Researcher: A surface that mixes acidic side chains with exposed hydrophobic ones asks a binder to cover the greasy parts without leaving a buried charge unpartnered. That is the problem on this FMN-binding domain protein from Fusobacteriaceae, and the binder is a nanobody.

Target: MRKIDKIRRLGVVLFICSGIFTGFYEMATVLPEFKGKGQGFSGEVSVKVSMSGDEIKNIMVTSHGDTPEIAQMAIDNIIPEIIITQSIEVDDIGGATYTSRGIKEAVGNAIEKSKLL

Starting nanobody: QVQLQESGGGLVQAGGSLRLSCKASGISFESLQTTWYRQAPGKERELVALITKHGKEGTVDSVKGRFTISRDNVQNTVYLEMNNLKPEDTAVYYCNALDKSTYKHYWGQGTQVTVSS

Folding the sequences together gives this model.
Amino acid sequence: MRKIDKIRRLGVVLFICSGIFTGFYEMATVLPEFKGKGQGFSGEVSVKVSMSGDEIKNIMVTSHGDTPEIAQMAIDNIIPEIIITQSIEVDDIGGATYTSRGIKEAVGNAIEKSKLL
Amino acid sequence: QVQLQESGGGLVQAGGSLRLSCKASGISFESLQTTWYRQAPGKERELVALITKHGKEGTVDSVKGRFTISRDNVQNTVYLEMNNLKPEDTAVYYCNALDKSTYKHYWGQGTQVTVSS
Repeated sequence: MRKIDKIRRLGVVLFICSGIFTGFYEMATVLPEFKGKGQGFSGEVSVKVSMSGDEIKNIMVTSHGDTPEIAQMAIDNIIPEIIITQSIEVDDIGGATYTSRGIKEAVGNAIEKSKLL
Repeated sequence: QVQLQESGGGLVQAGGSLRLSCKASGISFESLQTTWYRQAPGKERELVALITKHGKEGTVDSVKGRFTISRDNVQNTVYLEMNNLKPEDTAVYYCNALDKSTYKHYWGQGTQVTVSS
């Protein structure tokens, strides 16, 4: 409980209950997020990438300008593949080529930012 | 006619090993992305391991270091090497092949893996 006790002293002068304490502990372990942008078919693709050191833990597409169904094809296939292989060097999804490229560019942009900080 | 057939499942004690096979006919794994999924009773199907047509592979965190996916293009077979098995690994394991250029999926019928304490 060493880090937790330190966080409790610094962050929570106003305790409410044990449920809030548990929530506060989980908040203290939130991974850093990095924003990235890329060019999709009809507009910009924006992502947030959660990192643990150099490891990609989560990728969320926060906005895109593409057709929802086409974007979802790319999201459903590209995101898990990047996370599992830990690489943006993945093939595009047929029928969603530009969205696939936009996602890869955005994730690469976010990862590059993580290395500068 | 494209067919995938899983084999190699069975009953094993915790700490044991199994090797699952997915043999394809009517199509070459060399042109496909192959994924192993598993589904425990009452649970959603979950991704376990992936190998791209270019040979890049990985696993989800829960089996990292214990499971390895590989492909033999001569035998037209994809393997899942499963070591240090745990009761939590008990599930039906499914082979999925994806042609990313056409967005077509092919599924096997599954093979049961049961890990006893």

Where do they meet?

Modeller: All structures and binding outcomes here are computed predictions, not measurements. Numbering is sequential along each chain, with no antibody scheme. The target offers helical residues from Met73 to Thr85 and a loop from Ser87 to Gly94. The nanobody's CDR2 and CDR3 reach both, while its framework Leu47 rests on target Ile84 and its Asp61 and Lys64 pair with target Lys57 and Glu55.

Researcher: Edits are all in the nanobody, and the first trial is E57H. Glu57, in CDR2, has no lasting contact with the target.

Modeller: Predicted binding is improved, so this becomes the running best. His57 only grazes target Ile84. Elsewhere, binder Thr52 settles against target Glu81 and binder Val60 leaves Ile84. Removing a negative charge near an acidic surface may be what helps.

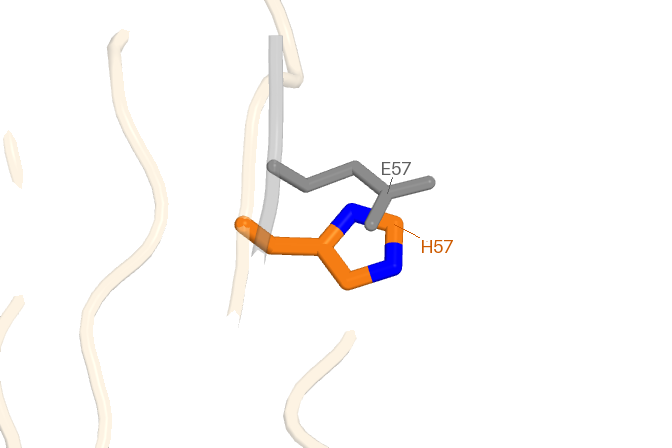
E57H is shown with the old side chain gray and the new one orange; target residues, blue in these close-ups, are too distant to be drawn here. These views use one predicted model apiece and draw its polar contacts as dashes; the description keeps to bonds found in a majority of the models.

Researcher: What about F29L with K100P? Phe29 in CDR1 makes no steady contact. Lys100 in CDR3 forms a salt bridge with target Glu81, packs against Asp91 and Ile93, and hydrogen-bonds to the backbone of Asp91 and, through its own backbone, to that of Gly94.

Modeller: The pair is predicted to destabilize the complex and is dropped. Leu29 stays off the target, and Pro100 merely brushes target Met73, Ile93 and Gly94. The pose shifts, bringing binder Gln33 to target Asn77 but breaking the framework salt bridges. Losing the lysine is the likely cause, though this trial cannot separate the edits.

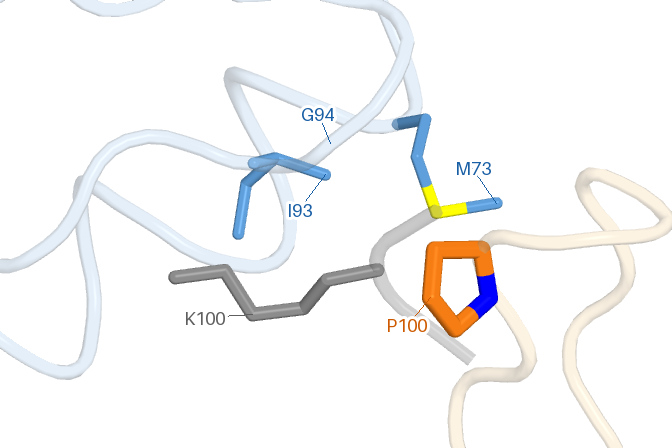
K100P is shown with target Met73, Ile93 and Gly94, the old binder laid onto the new pose.

Researcher: Next come Q33N and H54R. Gln33 in CDR1 lightly touches target Glu81, and His54 in CDR2 hydrogen-bonds to target Asp91.

Modeller: That is a large predicted loss, and neither is kept. No reliable pose emerges. Arginine might seem a natural partner for aspartate, but it may be too long here, and the shortened residue 33 could also be responsible.

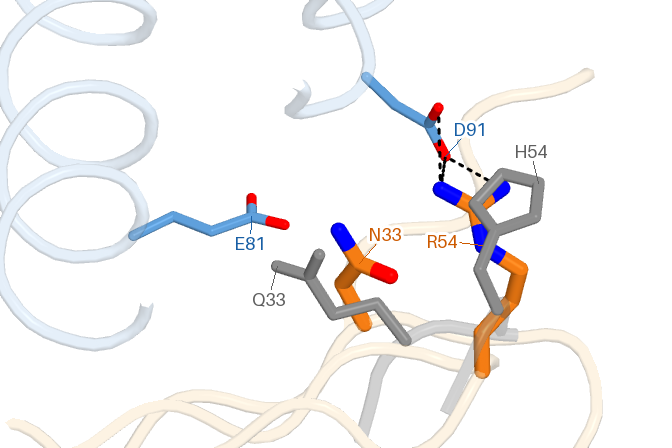
H54R and Q33N are shown with target Glu81 and Asp91.

Researcher: And K100P alone, replacing the lysine that links target Glu81 to the loop?

Modeller: Predicted binding is much weaker, with no trustworthy pose, so Lys100 stays. Proline has neither a positive charge nor a backbone NH, and it restricts the shape of CDR3, all plausible costs. The contacts do not explain why the loss is milder alongside F29L.

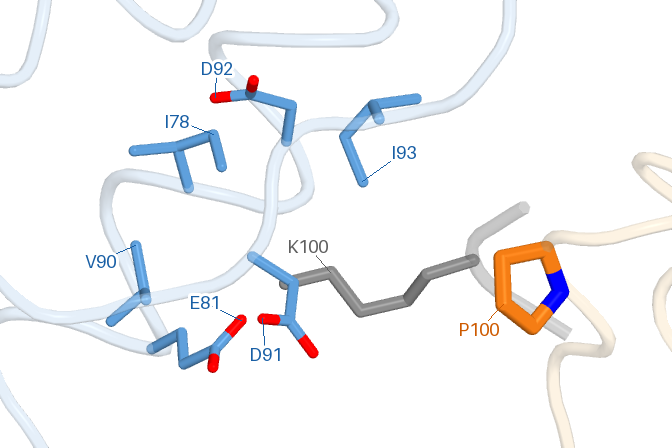
K100P is laid onto the earlier pose, with target residues including Glu81, Asp91 and Ile93.

Researcher: What does H57S do? His57 just skims target Ile84.

Modeller: Predicted binding is essentially unchanged, and the running best keeps histidine. Serine skims Ile84 too. This suggests that the earlier benefit comes from removing glutamate, with little owed to the histidine ring.

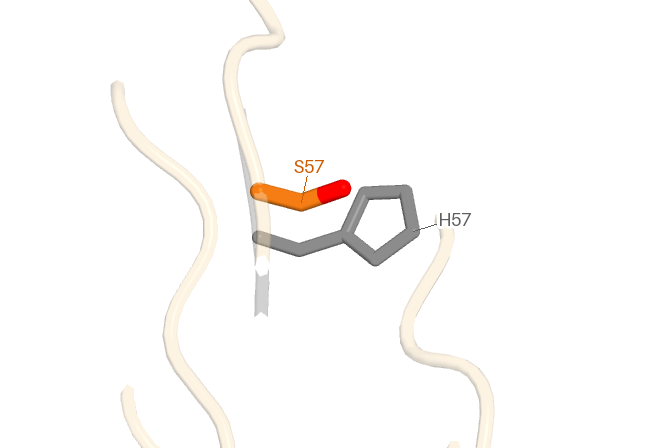
H57S is shown, with no target residue near enough to draw.

Researcher: The next trial is Y103W in CDR3. Tyr103 lies against target Met73 and Ile93 and hydrogen-bonds to Asn77.

Modeller: It is predicted to be very harmful and is discarded. The variant cannot be placed with confidence. Tryptophan could in principle cover more hydrophobic surface, but its double ring may not fit between the helix and the loop.

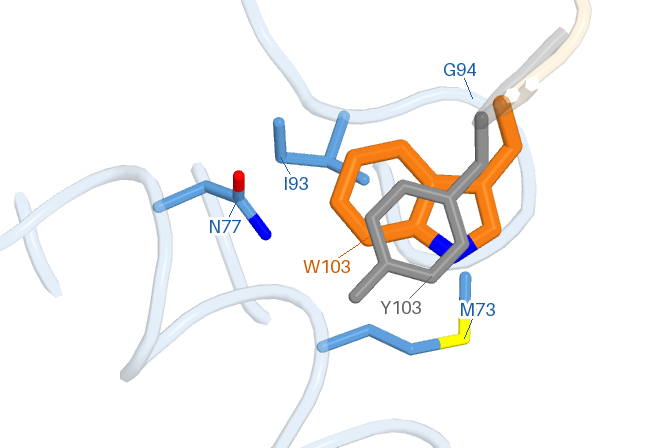
Y103W is laid onto the earlier pose, with target Met73, Asn77, Ile93 and Gly94.

Researcher: How about T52A, where the CDR2 threonine packs against target Glu81?

Modeller: The edit is predicted to be harmless, but brings no gain and is not adopted. Ala52 has only a faint contact with Glu81, so the threonine's packing apparently contributes little overall.

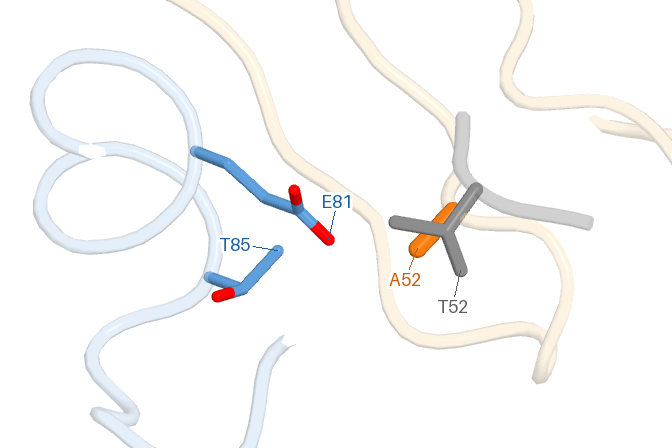
T52A is shown with target Glu81 and Thr85.

Researcher: And S101Y? Ser101 in CDR3 hardly reaches target Gly94.

Modeller: Predicted binding stays about level, and serine remains. Tyrosine makes the same marginal contact, so its ring probably finds nothing to rest on.

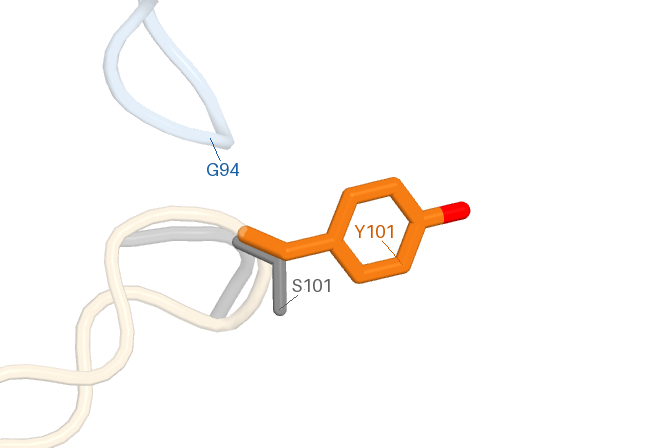
S101Y is shown with target Gly94.

Researcher: Now K100G, at the lysine that touches target Glu81, Asp91, Ile93 and Gly94.

Modeller: This is predicted to destabilize the complex severely, and it is dropped. No convincing pose forms. Glycine keeps a backbone NH, so proline's unusual backbone is unlikely to be the whole story. Both replacements remove the charged tip that meets Glu81 and the carbon chain suited to packing on Ile93.

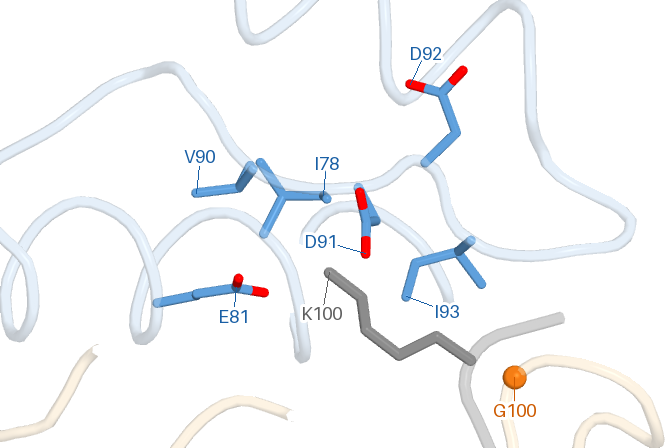
K100G is laid onto the earlier pose, with target residues including Glu81, Asp91 and Ile93.

Researcher: What about T52S, again replacing the threonine that rests on target Glu81?

Modeller: Predicted binding is stronger, and Ser52 enters the running best. It touches Glu81 only lightly, as alanine does, so the contacts do not account for the gain. An unbranched polar side chain may be more comfortable beside the carboxylate.

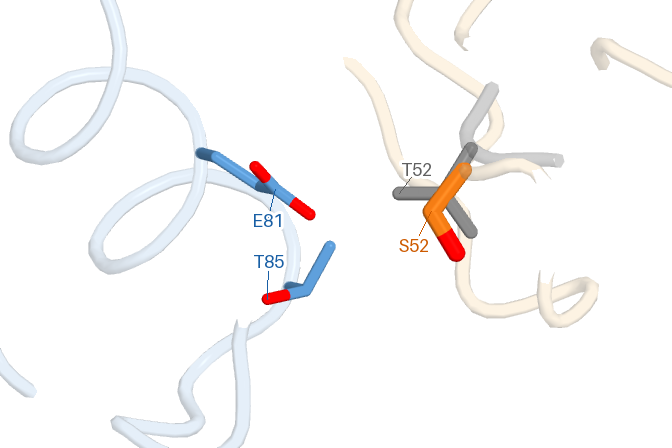
T52S is shown with target Glu81 and Thr85.

Researcher: Then L50I. Leu50, in CDR2, sits against target Glu81 and Ile84.

Modeller: There is no real change in predicted binding, so leucine stays. Isoleucine retains those contacts and adds target Pro80. Either hydrophobic shape seems adequate on this part of the helix.

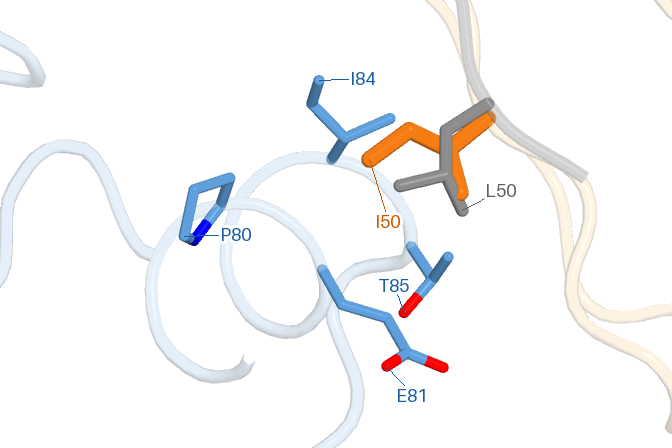
L50I is shown with target Pro80, Glu81, Ile84 and Thr85.

Researcher: What of H54L with S101L? His54 packs against target Asp91 and hydrogen-bonds to it, while Ser101 grazes Gly94.

Modeller: Together they give a predicted loss and are set aside. Leu54 has no steady contact, and Leu101 still grazes Gly94. Since position 101 tolerates tyrosine, I suspect position 54, where leucine cannot hydrogen-bond to the aspartate, but neither edit is tested alone.

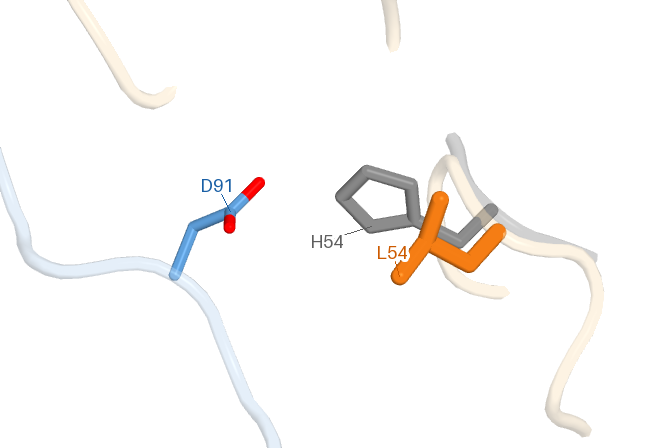
H54L is shown with target Asp91.

Researcher: The next edit is Y103N, replacing the tyrosine that covers target Met73 and Ile93 and bonds to Asn77.

Modeller: It is predicted to stabilize the complex and is carried forward. Asn103 still packs against Met73 and Ile93, though the bond to Asn77 is gone, and binder Leu98 now reaches Ile93. A smaller residue may let CDR3 settle more closely, which would fit the result with tryptophan.

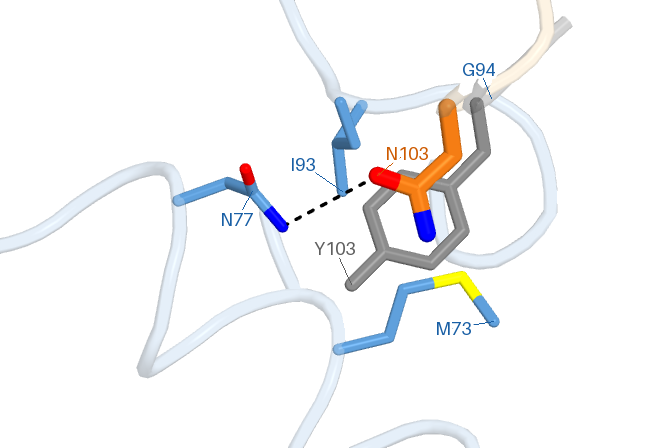
Y103N is shown with target Met73, Asn77, Ile93 and Gly94.

Researcher: And N103T, with that asparagine lying on target Met73 and Ile93?

Modeller: Predicted binding is reduced, so Asn103 stays. Threonine keeps the packing and even adds a hydrogen bond to the backbone of target Gly94, but binder Leu98 moves from Ile93 to Asn77. Branching next to the backbone may reshape CDR3 unfavorably, so small size alone seems insufficient.

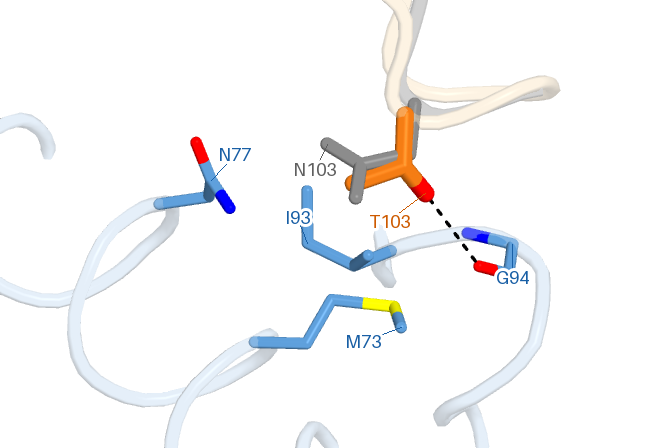
N103T is shown with target Met73, Asn77, Ile93 and Gly94.

Researcher: What about S52N with K53S in CDR2? Ser52 brushes target Glu81, and Lys53 has a salt bridge with target Asp91.

Modeller: The pair is predicted to be helpful, and both join the running best. Asn52 hydrogen-bonds to Glu81 and to the backbone of target Glu89, while Ser53 hydrogen-bonds to Asp91. Binder His54 now packs against Glu89 and Val90, and binder Lys56 against Glu89. In exchange, binder Leu50 leaves Ile84, Asn103 leaves Met73, and Lys56 loses its hydrogen bond to Ser87. Short hydrogen-bond donors may seat CDR2 better on the acidic loop, though the credit cannot be divided between the edits.

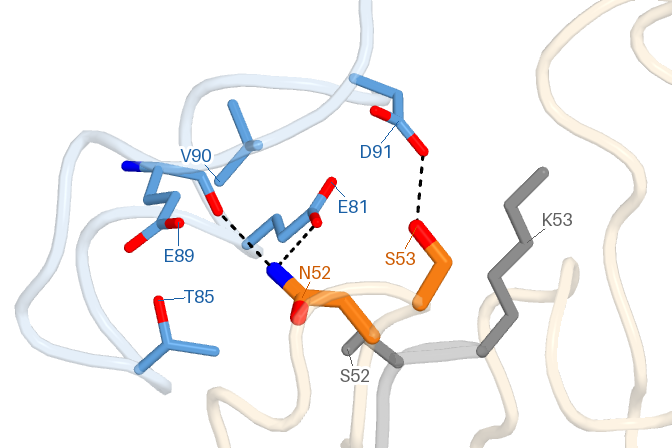
S52N and K53S are shown with target Glu81, Thr85, Glu89, Val90 and Asp91.

Researcher: How does N103D fare? Asn103 now packs against target Ile93.

Modeller: Predicted binding is about the same, and asparagine is retained. Aspartate has a similar shape and makes the same contact, suggesting that shape matters more than charge at this spot.

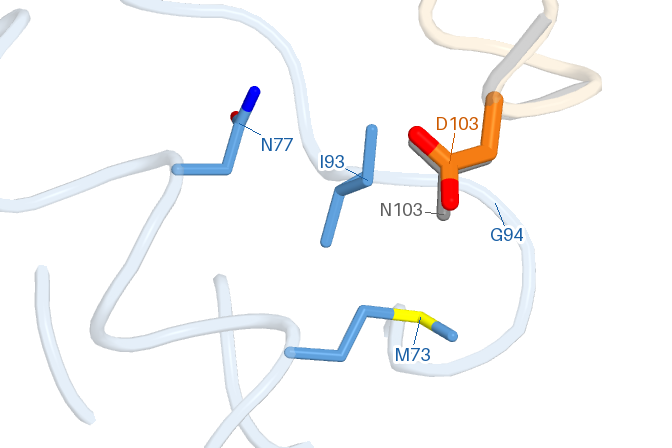
N103D is shown with target Met73, Asn77, Ile93 and Gly94.

Researcher: And L98T? Leu98 in CDR3 is only in glancing contact with target Asn77 and Ile93.

Modeller: It is predicted to be roughly neutral and is not taken up. Thr98 has no persistent contact, so the leucine probably contributes little directly in this design.

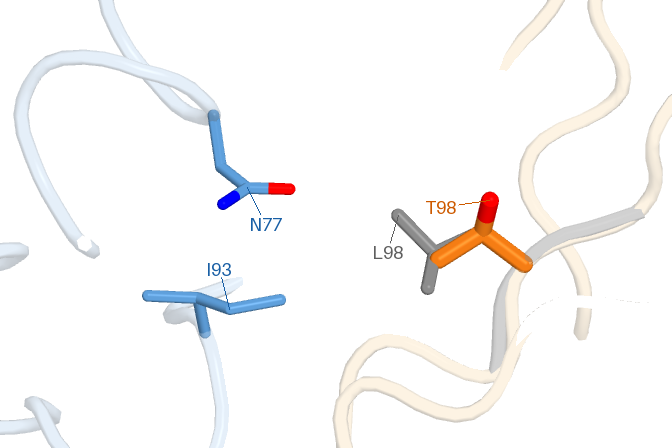
L98T is shown with target Asn77 and Ile93.

Researcher: What about N52Y, where asparagine hydrogen-bonds to target Glu81 and the Glu89 backbone?

Modeller: Predicted binding is far weaker, and Asn52 stays. No dependable pose is found. The position accepts alanine, threonine, serine and asparagine, so tyrosine is probably too bulky to fit there and reproduce the amide's bonds.

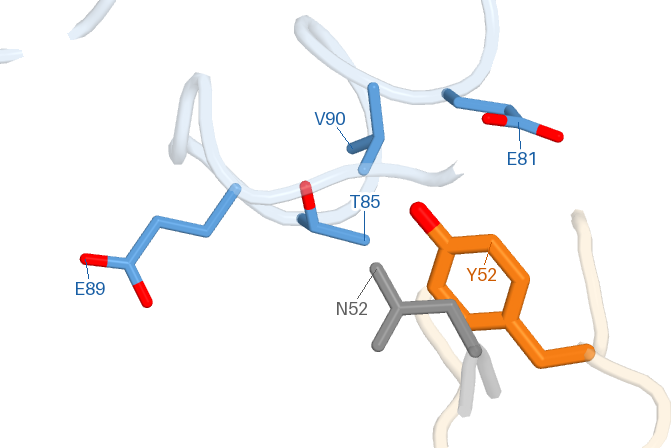
N52Y is shown with target Glu81, Thr85, Glu89 and Val90.

Researcher: Which design comes out best overall?

Modeller: The one with Asn52, Ser53, His57 and Asn103. Its predicted binding is far stronger than the start's, and its interface is modelled with confidence.

Final nanobody: QVQLQESGGGLVQAGGSLRLSCKASGISFESLQTTWYRQAPGKERELVALINSHGKHGTVDSVKGRFTISRDNVQNTVYLEMNNLKPEDTAVYYCNALDKSTNKHYWGQGTQVTVSS

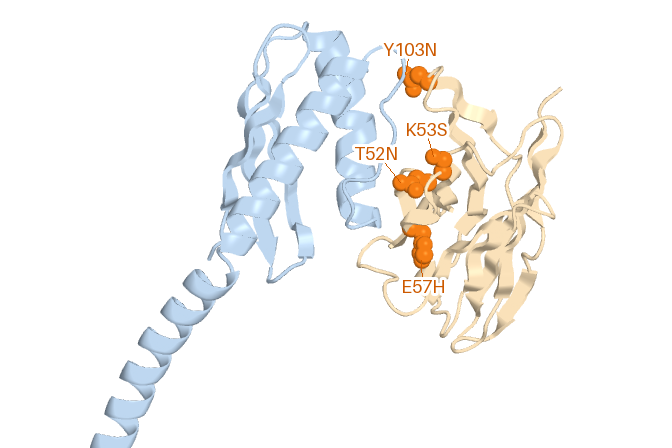
The final complex has the target in pale blue and the binder in pale orange, with side chains that differ from the start as orange spheres.

Researcher: So what does this target want from a binder?

Modeller: The predictions favor lysine at binder position 100, pairing with target Glu81 and lying along the loop at Asp91, Ile93 and Gly94. In CDR2 they favor compact hydrogen-bond donors: Asn52 for target Glu81 and the Glu89 backbone, and Ser53 and His54 for Asp91. At 103 they favor a short side chain shaped like asparagine or aspartate against target Ile93. Around this core, binder Leu47 covers target Ile84, leucine or isoleucine serves at 50, and binder Lys56 and Lys64 pair with target Glu89 and Glu55, though the edits leave Leu47 and those lysines untested. Binder positions 98 and 101 appear tolerant.

The predictions argue against proline or glycine at 100, tyrosine at 52, tryptophan or threonine at 103, and glutamate at 57. Replacing His54 also looks risky, although that evidence comes only from paired edits.